A nanobody against the endoribonuclease YbeY

The target is YbeY from Betaproteobacteria: MSSTDTLLQPTRPTLALTVQRALRASEREGVPRAPDLRRWARAALRDRSVEAAVRIVGEDEGRVLNRDYRKRDYATNVLTFVYDDAPVPGMPLFGDIVLCAPVVVREAREQGKPLDAHFAHLMVHAMLHLQGFDHETASEAEEMETLETAILATLGYGNPYT

The starting binder is a nanobody (VHH): QVKLQESGGGLVQPGGSLRLSCASSVPISPIFLMGWYRQAPGKQRELVAGISMFGYIRYADSVKGRFTISRDDAKNTVFLQMNSLTTEDTAVYYCNARNYADGETERYWGQGTQVTVSS

Modelled complex:
Amino acid sequence: MSSTDTLLQPTRPTLALTVQRALRASEREGVPRAPDLRRWARAALRDRSVEAAVRIVGEDEGRVLNRDYRKRDYATNVLTFVYDDAPVPGMPLFGDIVLCAPVVVREAREQGKPLDAHFAHLMVHAMLHLQGFDHETASEAEEMETLETAILATLGYGNPYT
Amino acid sequence: QVKLQESGGGLVQPGGSLRLSCASSVPISPIFLMGWYRQAPGKQRELVAGISMFGYIRYADSVKGRFTISRDDAKNTVFLQMNSLTTEDTAVYYCNARNYADGETERYWGQGTQVTVSS
Repeated sequence: MSSTDTLLQPTRPTLALTVQRALRASEREGVPRAPDLRRWARAALRDRSVEAAVRIVGEDEGRVLNRDYRKRDYATNVLTFVYDDAPVPGMPLFGDIVLCAPVVVREAREQGKPLDAHFAHLMVHAMLHLQGFDHETASEAEEMETLETAILATLGYGNPYT
Repeated sequence: QVKLQESGGGLVQPGGSLRLSCASSVPISPIFLMGWYRQAPGKQRELVAGISMFGYIRYADSVKGRFTISRDDAKNTVFLQMNSLTTEDTAVYYCNARNYADGETERYWGQGTQVTVSS
């Protein structure tokens, strides 16, 4: 067991996640807090350590951010900002995640999904984006969605694409 | 177009300090990420420190506790205070700004400033 079992590395990737909930009181119901966000983000870690901030915002800030950075004048559910395009082995990946709580709440209601499951899905999705996964082609989208579904299953959530 | 100009590099002895400045041709308050990268000979360019428009700050592990990034939006300038320098910090240091346009990430680089730590 010794030589082949030593391929099971004792060092595992780490997560450092800063959480900011930039919400009015009326926007906070059902919105996840740091322990849940960290649990979901950690489940999405692959082979690299990640340092990230997640900012949960209201509709006005979400609209401004999407307009200013994506040139689309509406709030979207999640934005990701990746700091490092060509990571050096052994260095953490750095990025920011913005979740627009009112949009996520509306989507969960419209899709008939539990709110916590929808937040978990978007957090896993954003974490995979930070780590270089993409969904611009049909092949990339299928690969990413399959991985998201597997990760969410380990967290006890159903398939978000059914 | 964003133009970035670094200053403050030079030769310093181990244990010494330097302060790098990066002046921007446009306001920095709406730029979503400003940062410092470095590239030593024969190595890949690596992130040293970043500061987002939200004020979130990141450091590479190798510089935590020794380097401090800060921004002065009124002067359109980002700073890197470098203390307790070692020969491993010798590199060209680049200022970087990162923004989006039409779904594409735009990156702007300064010309770089040499930092040499030598006894």

Residues are numbered sequentially along each chain, with no antibody numbering scheme. All structures and binding changes here come from computer prediction, and none is measured.

The site is a stretch of strands flanked by a helix and loops. The target's strands display the aromatic F81, Y83 and F94 near the polar Q20, R55 and D96, while the helix supplies L65 and Y69. At the start, the binder's CDR1 meets target Y69, F81 and Y83, its CDR2 spreads over the strands and helix, and R98 and R107 of its CDR3 pair with D85 in a target loop. Each mutant is built on the current lead, initially this starting design, and compared with it.

It would seem from the prediction that F54→R + Y100→V leaves affinity for the target lower. In the lead, F54 of CDR2 rests on target R55, L65 and V98, and Y100 of CDR3 grazes target Y69, T80 and F81. The mutant cannot be placed reliably. An arginine beside the target's R55 could be repelled, but the two swaps cannot be separated, and neither is kept.

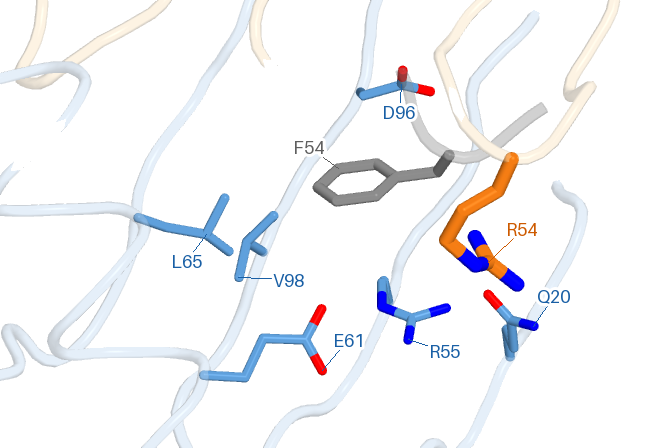
F54→R laid onto the earlier design's pose near target R55, L65 and V98, with the old side chain gray, the new one orange and target residues blue. Dashes in these pictures mark polar contacts in a single prediction; a bond that most other predictions lack is treated as absent in the text.

Where S52→P + R58→T is made in CDR2, predicted affinity slips. Binder S52 lies at the edge of target Y83 and D96, and R58 leans on target Y83 and F94. Proline constrains the backbone and threonine has little of arginine's reach, so either could be responsible. With no dependable model of this complex, the lead stands.

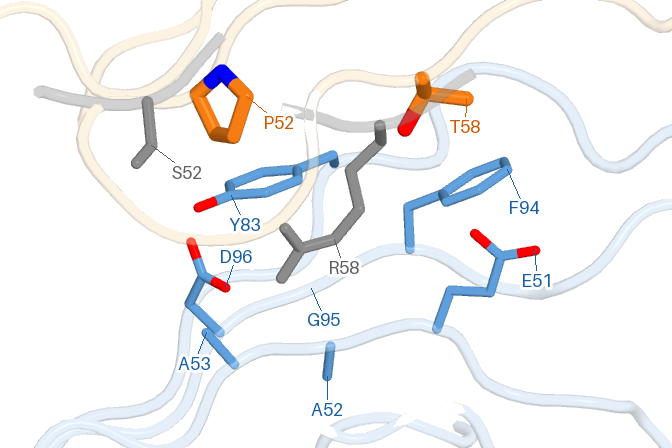
S52→P + R58→T, shown with target Y83, F94 and D96.

What F32→N produces is tighter predicted binding. The CDR1 phenylalanine sits against target F81, whereas the asparagine lies against target Y69 and Y83. The whole binder shifts, bringing its L33 onto target F94 and its Y56 onto target E51 and A52. Removing the ring may let the nanobody seat itself better. This mutant becomes the current lead.

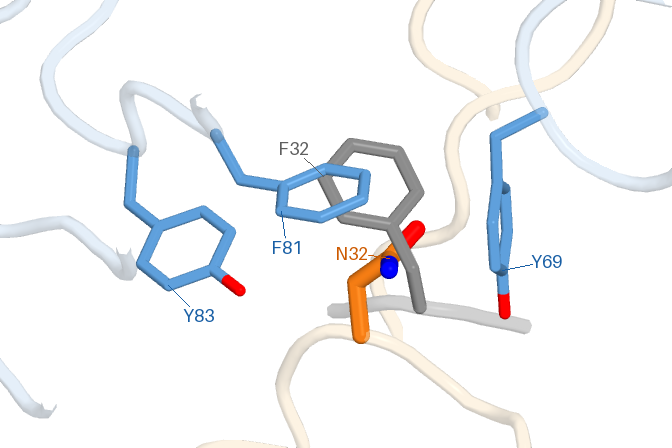
F32→N, shown with target Y69, F81 and Y83.

Within the binder, the S52→T change does not appreciably alter computed affinity. In the shifted pose, serine touches target Y83 and hydrogen-bonds to target D96. Threonine, with its extra methyl group, reaches target F94 but loses that bond. The trade appears to be even, and serine stays.

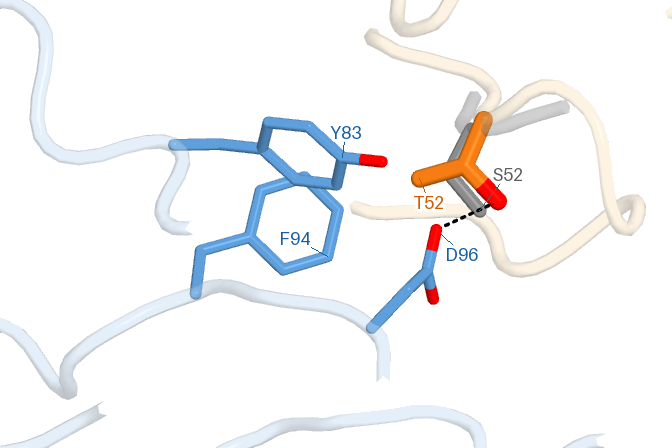
S52→T, shown with target Y83, F94 and D96.

The Y56→L mutation greatly boosts predicted affinity. The CDR2 tyrosine spans target T18, E51, A52 and F94, and leucine keeps only A52 and F94. Meanwhile binder R58 settles on target M91, and binder R98 on target Y83. A compact aliphatic group probably fits this nonpolar spot better than a long ring, even though it touches less. The swap is carried forward.

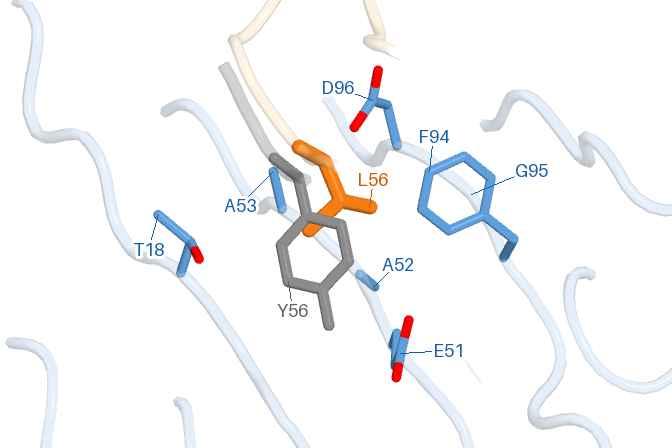
Y56→L, shown with target T18, E51, A52 and F94.

Owing to P30→K + F54→L, the modelled complex strengthens. Position 30 in CDR1 bonds to target Y69 through its backbone either way. At binder position 54, leucine keeps the backbone bond to target Q20 and the packing on R55 and D96, exchanges target V98 for A53, and adds a backbone bond to D96. Binder N32 and M53 gain backbone bonds to target Y83 and D96 respectively, although binder R58 loses a salt bridge to target E51. The added bonds may explain the gain, which belongs to the pair. Both swaps enter the lead.

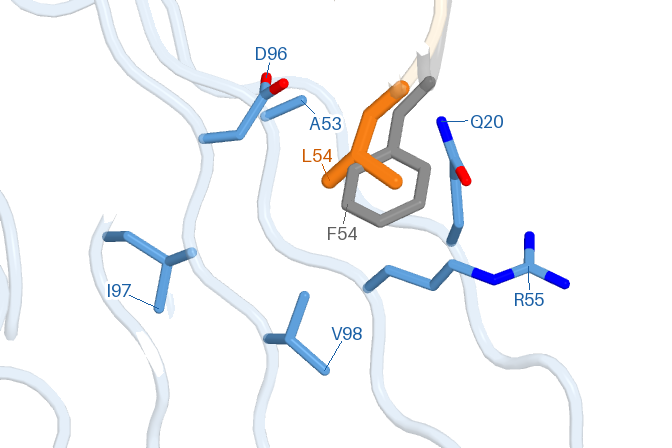
F54→L, shown with target Q20, A53, R55, D96 and V98.

It would seem that M53→L leaves predicted affinity about where it was. Like methionine, this CDR2 leucine lies on target Y69 and bonds through its backbone to target D96. It gives up target F81, while binder R58 regains target E51. Either hydrophobic side chain appears to serve, and the lead is unchanged.

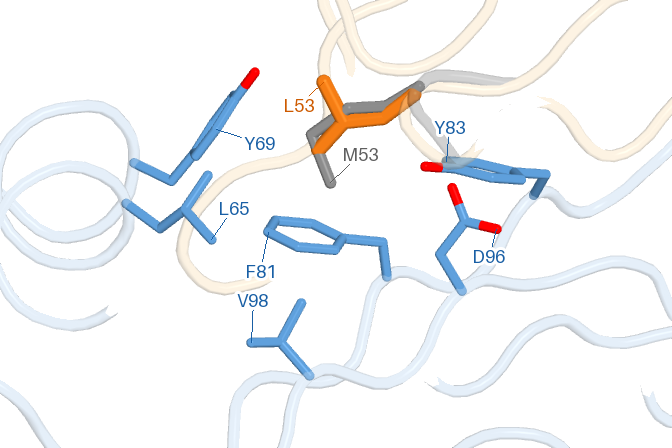
M53→L, shown with target L65, Y69, F81 and D96.

Where D102→G is made in CDR3, computed affinity is essentially preserved. The aspartate only brushes target Y69 and R70, and glycine makes no lasting contact. Binder M53 loses its backbone bond to target D96 without evident cost. The aspartate seems to contribute little at this stage, but it remains.

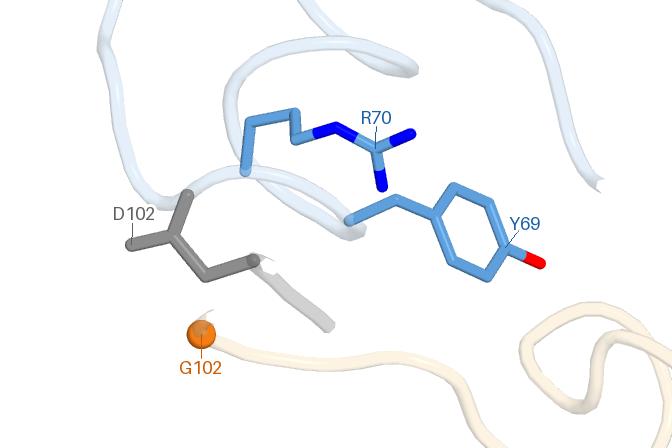
D102→G, shown with target Y69 and R70.

What I28→V + A101→D produces is tighter binding in the model. Position 28 in CDR1 has no persistent contact with the target in either form. In CDR3, an alanine that skims target Y69 becomes an aspartate that forms a salt bridge with target K71. That charge pair is the likelier cause, though it is not tested alone. The lead takes both swaps.

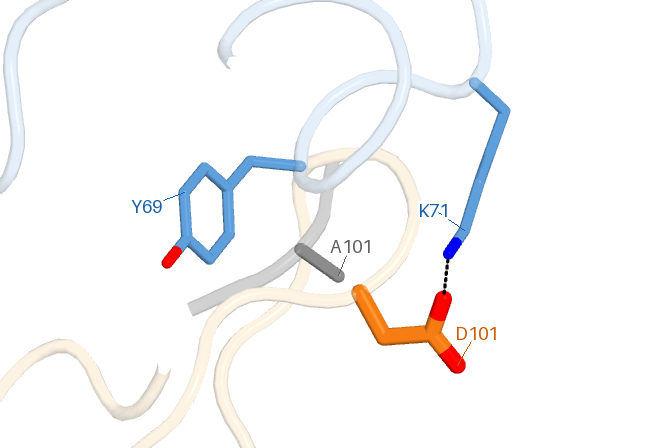
A101→D, shown with target Y69 and K71.

Within the binder, the L33→E + L56→Y change sharply decreases predicted affinity. Glutamate in CDR1 still lies on target Y83 and F94, but puts a charge against rings that leucine covered with hydrocarbon. Tyrosine at 56 spreads onto target T18 and A53, undoing an earlier large improvement. Binder S52 gains target F94, and a hydrogen bond to the backbone of target Y83 passes from binder R98 to R58. Both swaps plausibly hurt despite the wider contact, and both are discarded.

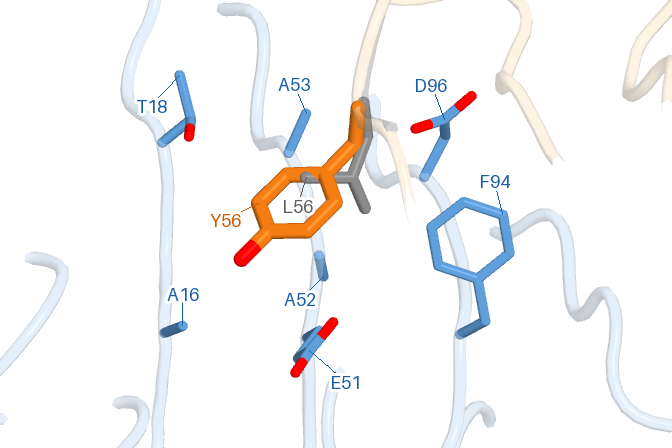
L56→Y, shown with target T18, E51, A52, A53 and F94.

The L54→F mutation largely spares predicted affinity. The ring returns to target V98 and leaves target A53. Binder positions 53 and 54 both lose their backbone bonds to target D96, and binder M53 loses target L65. Those bonds thus look dispensable, and the earlier gain from P30→K + F54→L cannot simply be assigned to leucine. The lead keeps L54.

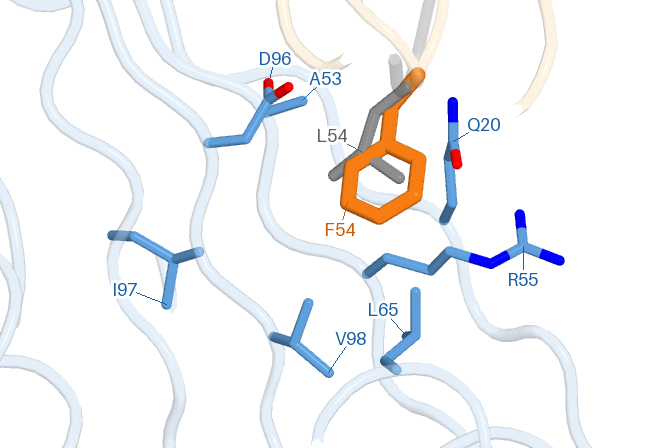
L54→F, shown with target Q20, A53, R55, D96 and V98.

Owing to L54→N + Y59→V, the predicted complex weakens. Asparagine retains leucine's contacts and adds a hydrogen bond to the backbone of target A53, while binder R58 pairs with target E51. Valine at 59 in CDR2 loses the tyrosine's faint touch on target M91. The contacts do not explain the decline, though stripping water from a polar amide may cost more than its bond repays. Neither swap is adopted.

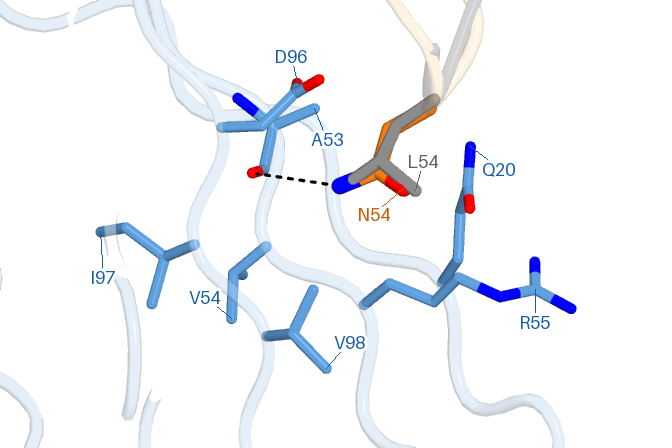
L54→N, shown with target Q20, A53, R55 and D96.

It would seem that M53→L + T105→L leaves computed affinity higher. Leucine at 53 holds target Y69, F81 and D96 but leaves L65. In CDR3, threonine at 105 has no stable contact, whereas leucine just reaches target V82 and Y83. Binder S52 moves from target Y83 to F94, and binder R98 and Y100 stop packing on Y83. Since M53→L alone is neutral in an earlier lead, L105 or the combination may be responsible, but the contacts offer little explanation. This mutant is the new lead.

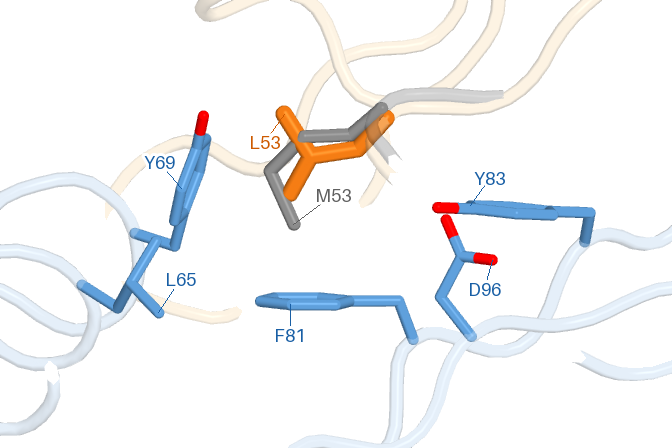
M53→L, shown with target L65, Y69, F81 and D96.

Where R58→L + Y100→I is made, expected affinity falls. Leucine at 58 keeps target F94 and adds M91. Isoleucine at 100 still lies on target Y69 and F81, but has no hydroxyl to reproduce the tyrosine's hydrogen bond to the backbone of target V82. That loss is a plausible cause, as is removal of the arginine's charge. The lead retains both original residues.

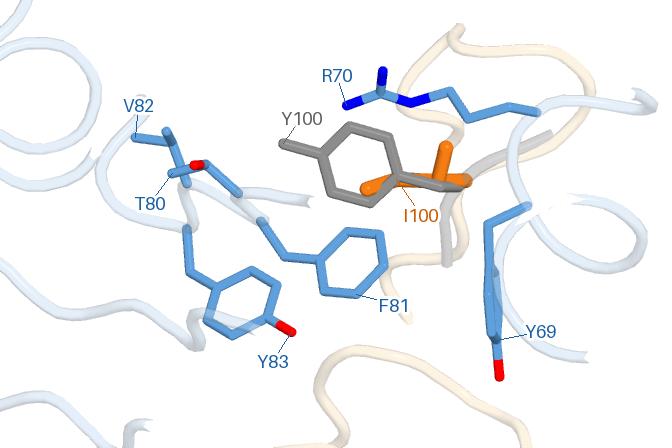
Y100→I, shown with target Y69, F81 and V82.

What L33→G + L54→K produces is much weaker predicted binding, with no reliable placement on the target. Glycine removes the side chain that covers target Y83 and F94, and lysine would bring a positive charge to a position that rests on target R55. Either could disrupt the interface, and the pair is set aside.

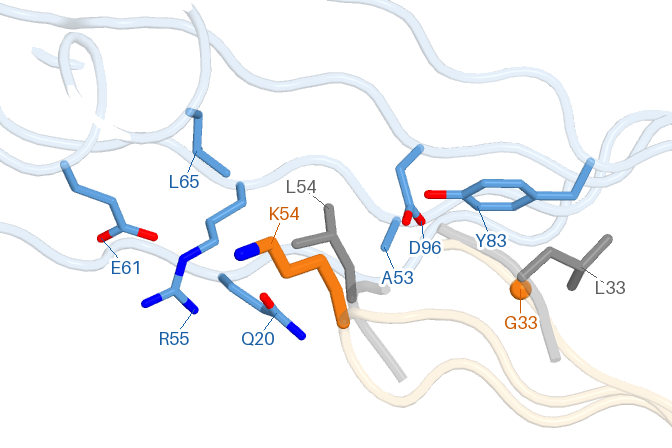
L33→G + L54→K, shown with target Q20, R55, Y83 and D96.

Within the binder, the R98→K change makes no real difference to modelled affinity. Lysine preserves the salt bridge from CDR3 to target D85 and adds a hydrogen bond to the backbone of target Y83. Either positive group appears adequate here, and arginine stays.

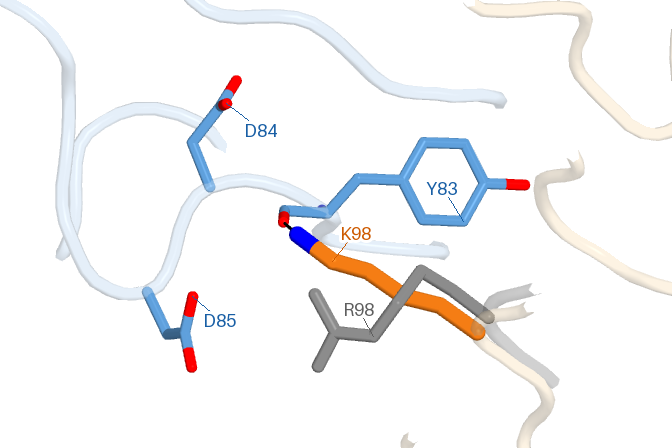
R98→K, shown with target Y83 and D85.

The L54→Q mutation compromises predicted affinity. Glutamine makes the same backbone bonds to target Q20 and D96 and lies on the same A53, R55 and D96, while binder L53 loses target F81. This single swap suggests that position 54 prefers a nonpolar side chain, in keeping with the tolerance of phenylalanine and the poorer mutants containing arginine, lysine or asparagine. It is not kept.

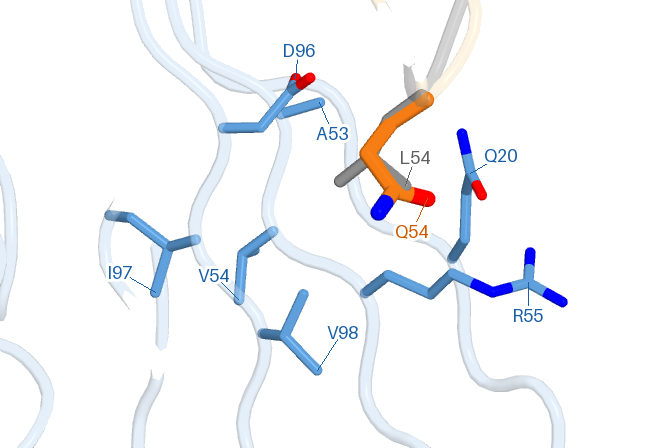
L54→Q, shown with target Q20, A53, R55 and D96.

The best design overall carries I28→V + P30→K + F32→N + M53→L + F54→L + Y56→L + A101→D + T105→L. It is predicted to bind far better than the start, with a confidently modelled interface.

Its sequence is: QVKLQESGGGLVQPGGSLRLSCASSVPVSKINLMGWYRQAPGKQRELVAGISLLGLIRYADSVKGRFTISRDDAKNTVFLQMNSLTTEDTAVYYCNARNYDDGELERYWGQGTQVTVSS

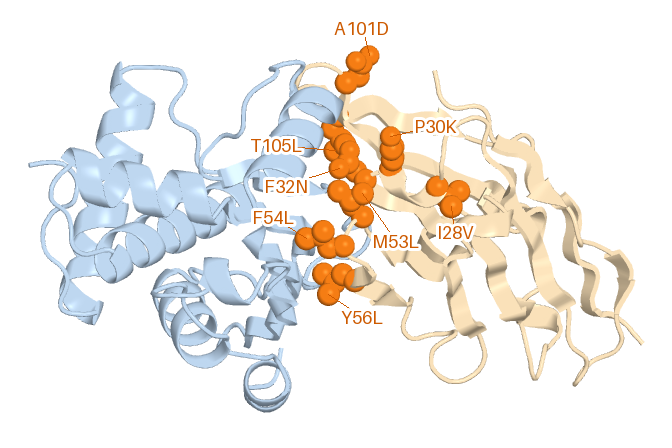
The whole final complex, with the target pale blue, the binder pale orange and the side chains that differ from the start as orange spheres.

Against this target, the predictions favor compact hydrophobic side chains across the strands. The clearest case is leucine at binder position 56, on target A52 and F94. Position 54 takes leucine or phenylalanine against target R55, and position 53 takes leucine or methionine against target Y69. In CDR1, asparagine is favored over phenylalanine at 32, and leucine at 33 covers target Y83 and F94.

Around this core, the favored design places binder R98 (or lysine) and R107 opposite target D85, binder D101 opposite target K71, and binder Y100 within bonding reach of the target's V82 backbone. The predictions argue against tyrosine at 56 and polar or positive side chains at 54. On evidence from paired swaps only, they also discourage glutamate or glycine at 33, proline at 52, and replacing R58 or Y100. Extra contacts alone are a poor guide, since several mutants gain them with no rise in predicted affinity.